Nanobody variants against a bacterial DUF86 domain-containing protein

Target, a bacterial DUF86 domain-containing protein: MPRNEDAIRLRHMLEAARAARGYVGSKTREDFFKDNQCRDAVVRCIEVIGEAASRLSQECQTEFPQIPWKNIISMRNRLIHAYYDINIDTVWSTVTEDLPPLITELEKIL

Starting nanobody, numbered sequentially rather than by an antibody scheme: QVQLQESGGGLVQAGGSLRLSCAASGSKYIIGSMGWYRQAPGKQREFVAISRRTGTEYAGSVKGRFTISRDNAKNTVYLQMNSLEPEDTAVYYCNVQLLMVEYWGQGTQVTVSA

Predicted structure:
Amino acid sequence: MPRNEDAIRLRHMLEAARAARGYVGSKTREDFFKDNQCRDAVVRCIEVIGEAASRLSQECQTEFPQIPWKNIISMRNRLIHAYYDINIDTVWSTVTEDLPPLITELEKIL
Amino acid sequence: QVQLQESGGGLVQAGGSLRLSCAASGSKYIIGSMGWYRQAPGKQREFVAISRRTGTEYAGSVKGRFTISRDNAKNTVYLQMNSLEPEDTAVYYCNVQLLMVEYWGQGTQVTVSA
């Protein structure tokens, strides 16, 4: 079982991942490309996921090695530094392809 | 870190078949997007096929001849290439995206002789 501080961070990750999925909903890729507000909300969720993961103890990360912690943490850094070069397809793929299994893994832990 | 290893390339006569494989190692996480690109001498790298959780896509020039598939337990993607033409001659690269990071293989040469 994770420590209380790590559990709080994991819960923040789960909530943000679920929110990002909810904002996308049943939108097509084309709908997502045209909806700046949805994209901004999703990007913020991805930033929250990465920030929360960066604050997890090393013990927690080691206990759950099936989660790609380095990739998750680096998502925030990539968004922060890519202001004019944000690849919308990459964001779309992250939300549609990578967040669902993350949610599944976080639900198993919590 | 994710590491990609392609295999299955080679020399084949027109009309023949090859099966490419790309195994992703270094992560136990199921990778959502795995695909193939190719680059012929003197040309830009071009999309060939991609396998996503939500479906597959093919470049128009290979649709009907190439089939992408995957084995999630092995984090491995395959490209079955049938009815090969000399124009398919290229270095084929495996591409994986995981959580906003792209990974590329070293490439495998496919040569189709007339």

All structures and outcomes here are computed predictions, and none has been confirmed by experiment.

1. Tyr29Phe + Leu98Phe. In the binder's CDR1, Tyr29 lies against target Pro68, Pro101 and Leu102 and hydrogen-bonds to the target backbone, while the backbone of CDR3 Leu98 bonds to target Asn71. Predicted binding is improved, and this variant becomes the reference on which further changes are made. Phe29 keeps the nonpolar contacts, suggesting that the hydroxyl is dispensable, and Phe98 rests on target Pro68, Asn71 and Asp98.

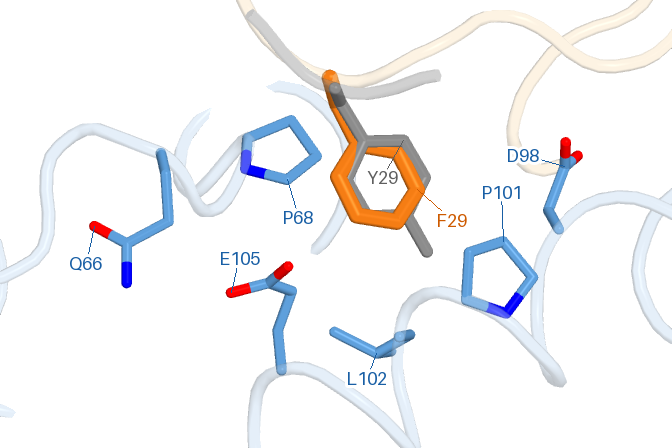
Tyr29Phe near target Pro68, Pro101 and Leu102, with the old side chain gray, the new one orange and target residues blue. Each close-up shows one of several predicted models, with close polar atoms joined by dashes; the description keeps to bonds found in a majority of the models.

2. Arg52Lys + Leu99Gly. CDR2 Arg52 touches target Glu97, and CDR3 Leu99 sits among target Pro68, Asn71, Met75 and Asp98. The pair is predicted to be very harmful relative to the reference. The binder cannot be placed reliably, perhaps because glycine removes a hydrophobic anchor and loosens the loop.

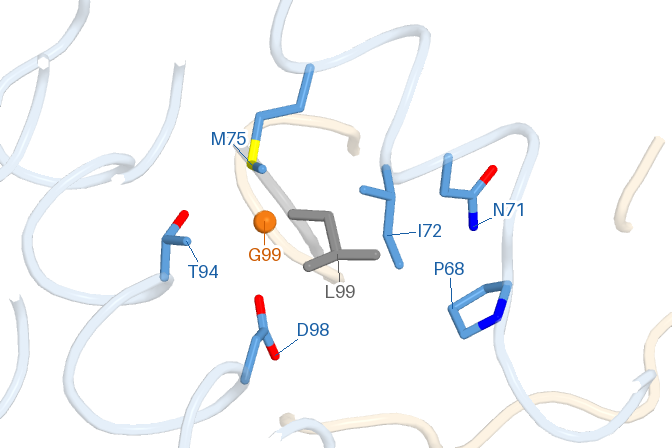
Leu99Gly near target Pro68, Asn71, Met75 and Asp98.

3. Phe29His + Ser33Asp. Phe29 covers target Pro68, Pro101 and Leu102, and CDR1 Ser33 grazes target Ser93. Predicted binding is reduced. His29 meets only target Gln66 and Pro68, while Asp33 hydrogen-bonds to target Ser93 but approaches target Glu97. Lost nonpolar contact and repulsion between the acids may both contribute.

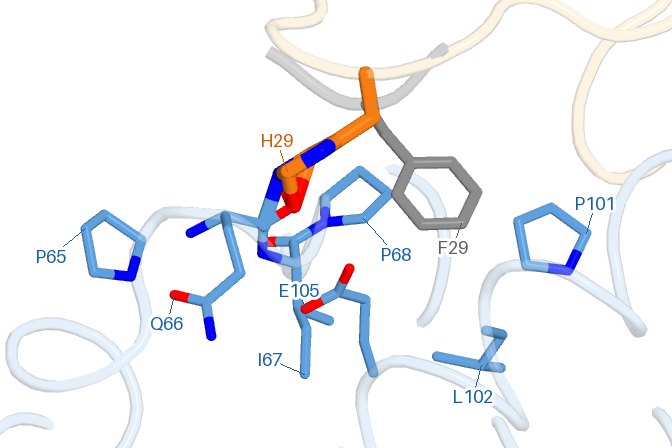
Phe29His near target Gln66, Pro68, Pro101 and Leu102.

4. Leu99Lys + Met100Leu. Leu99 occupies the site by target Pro68 and Met75, and its CDR3 neighbor Met100 reaches target Ile46, Met75, Leu79, Val91 and Thr94. These changes are predicted to diminish binding sharply. No dependable bound arrangement emerges, possibly because burying a charged lysine is costly.

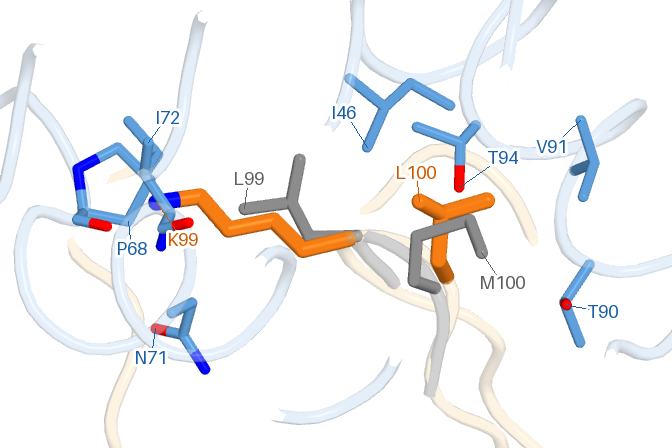
Leu99Lys + Met100Leu laid onto the reference's pose, near target Ile46, Pro68, Ile72 and Val91.

5. Ser33Ile + Leu99Ile. Ser33 brushes target Ser93, and Leu99 contacts target Pro68, Asn71, Met75 and Asp98. Predicted binding is greatly reduced. Ile33 meets target Ser93 and Glu97, and Ile99 keeps leucine's partners while adding target Ile72, so the contacts do not explain the loss.

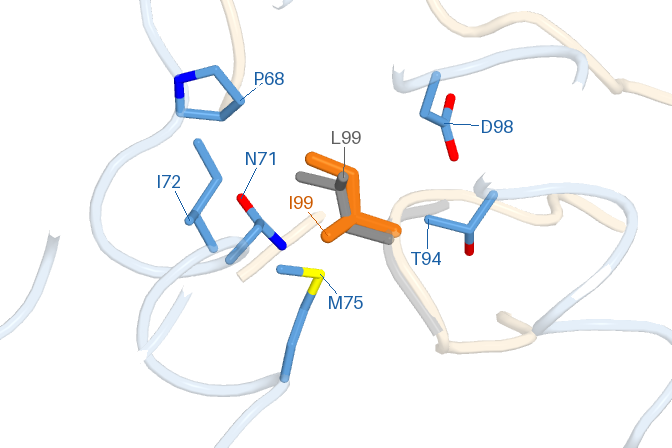
Leu99Ile near target Pro68, Ile72 and Met75.

6. Arg52His + Met100His. Arg52 rests on target Glu97, and Met100 lies in the hydrophobic patch around target Met75 and Leu79. The variant is predicted to be severely damaging. Its position on the target is uncertain, and a polar ring may be a poor substitute for flexible, nonpolar methionine.

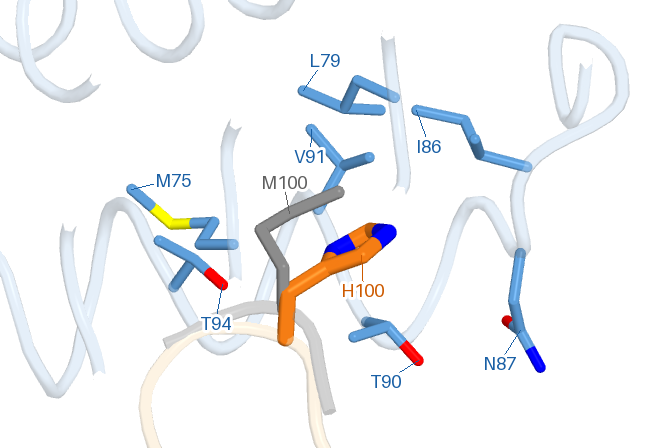
Met100His near target Met75, Leu79, Val91 and Thr94.

7. Phe98Ile + Met100Phe. Phe98 touches target Pro68, Asn71 and Asp98, while Met100 extends to target Ile46. Predicted binding is much reduced. Ile98 keeps target Pro68 and bonds to Asn71 through its backbone. Phe100 gains contact with target Arg78 and Thr90 but loses Ile46, suggesting that a rigid ring cannot follow methionine's path.

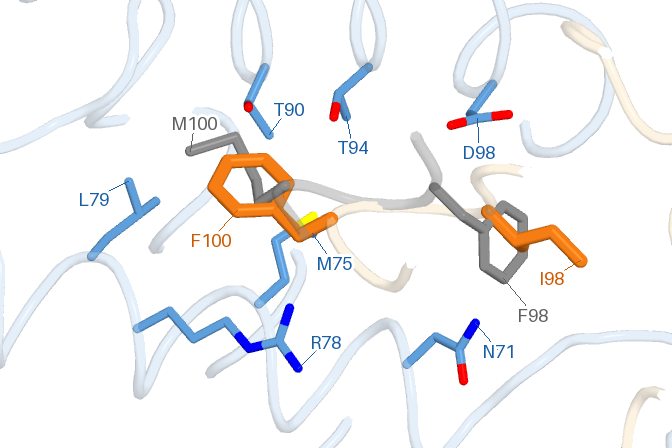
Phe98Ile + Met100Phe near target Asn71, Met75, Arg78 and Thr90.

8. Arg52Ser + Phe98Gly. Arg52 contacts target Glu97, and Phe98 lies over target Pro68, Asn71 and Asp98. Together the changes are predicted to be highly harmful. No trustworthy complex results, which could reflect the loss of two large side chains or a floppier CDR3.

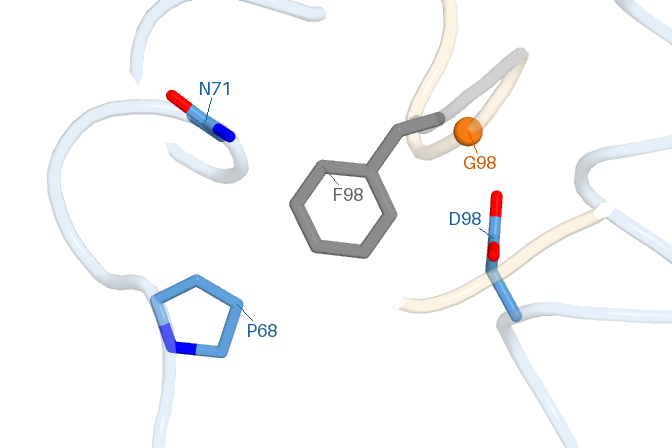
Phe98Gly near target Pro68, Asn71 and Asp98.

9. Lys28Met + Met100Thr. CDR1 Lys28 skims target Pro65, and Met100 spans the target's hydrophobic patch. This pair is predicted to diminish binding. Met28 finds no lasting partner. Thr100 retains target Met75 and Thr94 but loses Ile46, Leu79 and Val91, probably because it is too short.

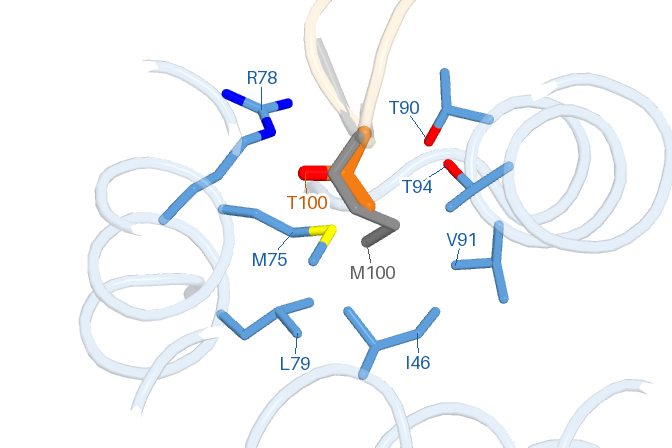
Met100Thr near target Ile46, Met75, Leu79 and Thr94.

10. Ser27Ala + Phe98Tyr. CDR1 Ser27 lightly touches target Pro68 and Asn71, and Phe98 rests on both and on target Asp98. Predicted binding is essentially unchanged, and the reference stays. Ala27 makes no stable contact and Tyr98 keeps only target Asn71. Binder Lys28 now engages target Pro65 and Pro68, which may compensate.

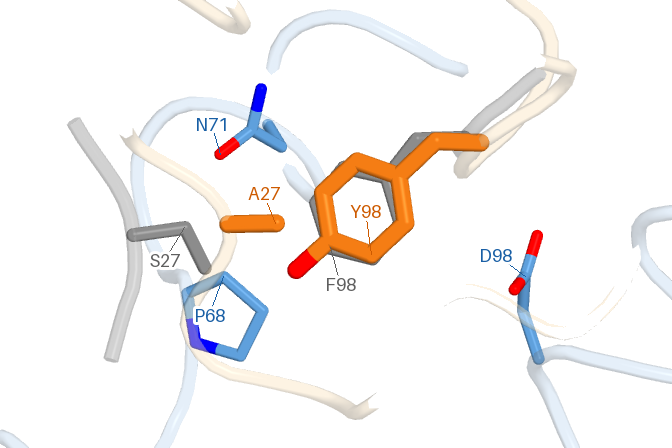
Ser27Ala + Phe98Tyr near target Pro68, Asn71 and Asp98.

11. Ser33Thr + Leu99Phe. Ser33 just reaches target Ser93, and Leu99 sits among target Pro68, Asn71, Met75 and Asp98. The variant is predicted to boost binding and becomes the reference. Thr33 hydrogen-bonds to target Ser93, while Phe99 adds target Ile72 and Leu102, plausibly filling the site more completely. Binder Arg53 and Thr54 also gain a salt bridge and a hydrogen bond, respectively, to target Glu97. Neither change can be credited alone.

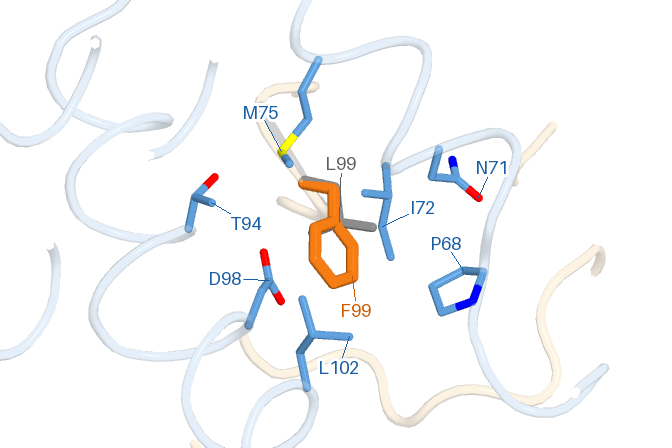
Leu99Phe near target Pro68, Ile72, Met75 and Leu102.

12. Phe29Arg + Ile30Val. Phe29 lies on target Pro68, Pro101 and Leu102, and CDR1 Ile30 shares Pro101. Against the new reference, the pair is predicted to be damaging. Arg29 forms a salt bridge with target Glu105 but leaves Pro101 and Leu102, and Val30 has no steady partner. The charge pair apparently does not repay the lost nonpolar contact.

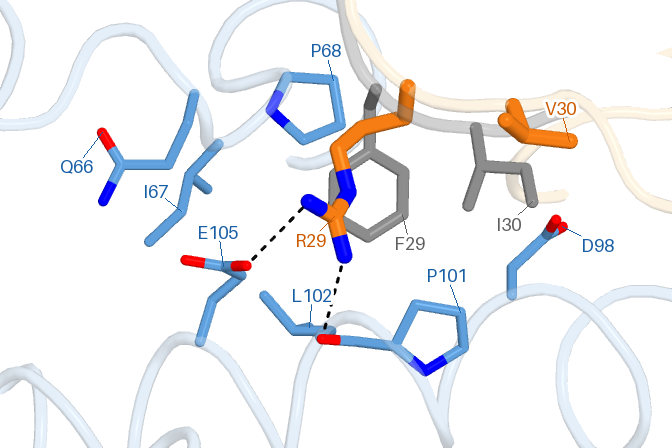
Phe29Arg + Ile30Val near target Pro68, Pro101, Leu102 and Glu105.

13. Phe98Leu + Met100Tyr. Phe98 touches target Pro68 and Asn71, and Met100 reaches target Ile46, Met75 and Leu79. Predicted binding is reduced. Leu98 keeps both partners. Tyr100 hydrogen-bonds to the backbone of target Asn87 but, like phenylalanine, misses target Ile46, again suggesting that a ring fits poorly here.

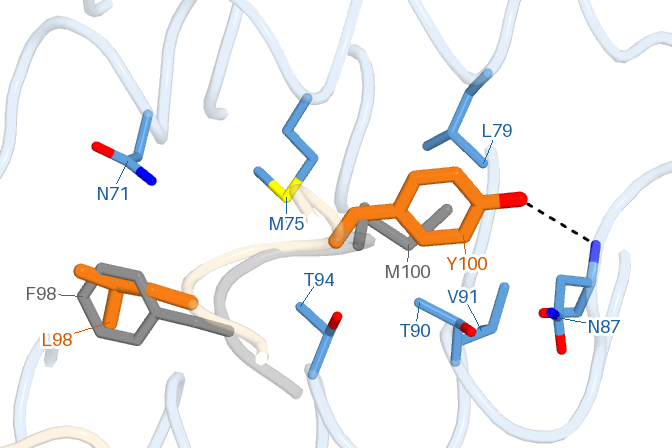
Phe98Leu + Met100Tyr near target Asn71, Met75, Leu79 and Asn87.

14. Gln97Gly + Phe99Thr. CDR3 Gln97 rests on target Ser93, and Phe99 fills the site lined by target Pro68, Ile72, Met75 and Leu102. The changes are predicted to diminish binding greatly. Gly97 scarcely meets the target, and Thr99 loses target Pro68, Ile72 and Leu102. An underfilled site and a looser loop are both plausible causes.

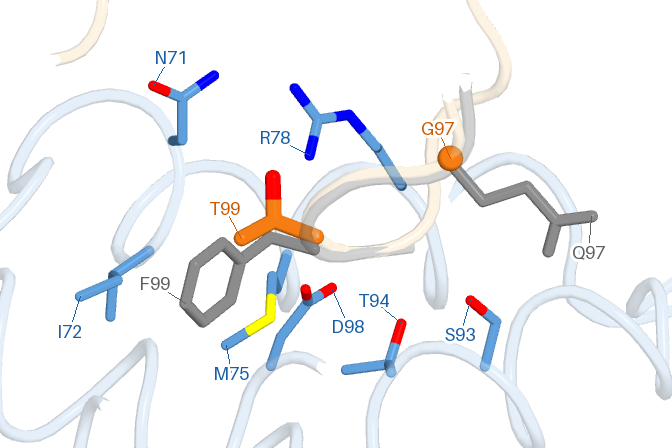
Gln97Gly + Phe99Thr near target Asn71, Ile72, Met75 and Ser93.

15. Phe29Gly + Arg52Ala. Phe29 covers target Pro68, Pro101 and Leu102, and Arg52 touches target Glu97. The variant is predicted to be harmful. Ala52 still meets Glu97, but Gly29 only brushes target Gln66, so the missing ring is a likely contributor.

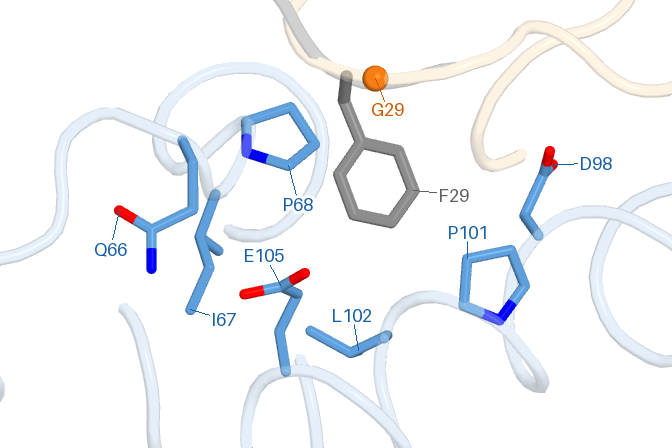
Phe29Gly near target Gln66, Pro68, Pro101 and Leu102.

16. Ser27Gln + Tyr103Asn. Ser27 grazes target Pro68, and CDR3 Tyr103 grazes target Asn71. Predicted binding is reduced. Gln27 stays marginal and Asn103 makes no stable contact. Binder Ile30 also leaves target Pro101, and binder Thr54 loses its bond to target Glu97, so the effect may be indirect.

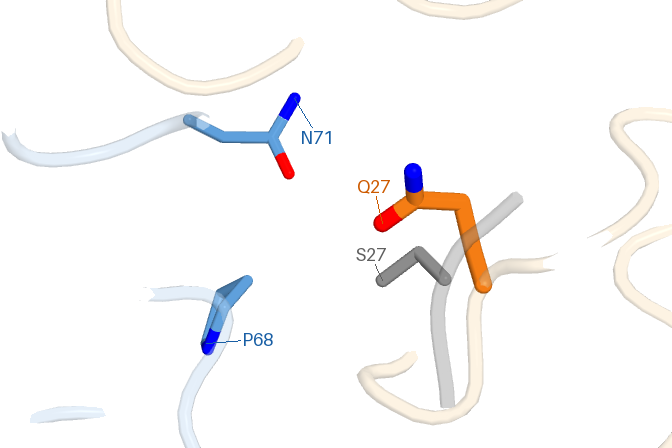
Ser27Gln near target Pro68 and Asn71.

17. Ile30Pro + Phe98Leu. Ile30 contacts target Pro101, and Phe98 contacts target Pro68 and Asn71. The pair is predicted to be advantageous and is kept. Pro30 stays on target Pro101, while Leu98 touches target Pro68 and regains its backbone bond to Asn71. Binder Arg52 also reaches target Trp92. Proline may steady CDR1, though its contribution is not isolated.

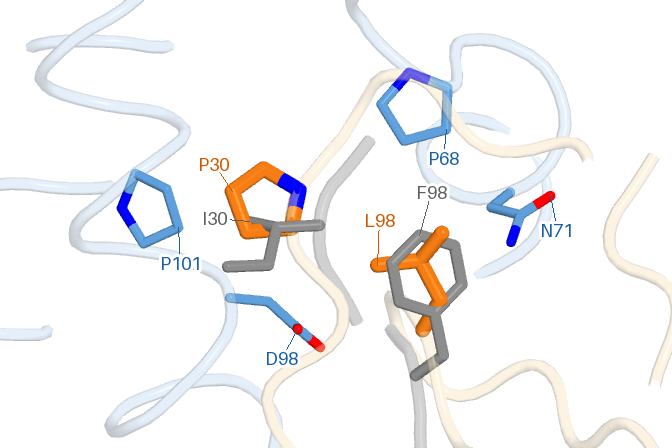
Ile30Pro + Phe98Leu near target Pro68, Asn71 and Pro101.

Variant 17 is the best design overall, with predicted binding greatly improved over the start. It carries Tyr29Phe + Ile30Pro + Ser33Thr + Leu99Phe, and position 98 is back to its original leucine.

Final sequence: QVQLQESGGGLVQAGGSLRLSCAASGSKFPIGTMGWYRQAPGKQREFVAISRRTGTEYAGSVKGRFTISRDNAKNTVYLQMNSLEPEDTAVYYCNVQLFMVEYWGQGTQVTVSA

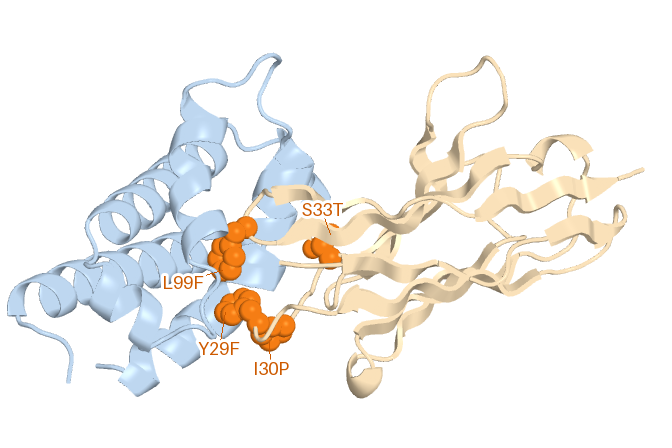
The final complex, with the target pale blue, the binder pale orange and side chains that differ from the start as orange spheres.

The predictions favor a binder that sets nonpolar side chains at positions 29, 99 and 100 against the target's helices and neighboring Pro68. Phenylalanine suits position 99, where it reaches target Ile72 and Leu102, while variants with glycine, lysine, threonine or even isoleucine fare far worse. Position 100 favors flexible methionine against target Met75 and Leu79. Every variant replacing it loses ground, although its contact with target Ile46 is absent from the final design and so cannot be the whole explanation. Position 29 favors a nonpolar ring over target Pro68, Pro101 and Leu102, rather than histidine, arginine or glycine.

Around this core, binder position 98 accepts leucine, phenylalanine or tyrosine, and the best design has proline at 30 and threonine at 33. Its CDR2 supplies polar contacts: Arg53 and Thr54 engage target Glu97, Arg52 pairs with target Asp89, and Glu57 pairs with target Arg29. The predictions argue against glycine in the contacting part of CDR3, an acid beside target Glu97, and trading nonpolar contact for a salt bridge. Because all changes come in pairs, these single-position preferences remain inferences.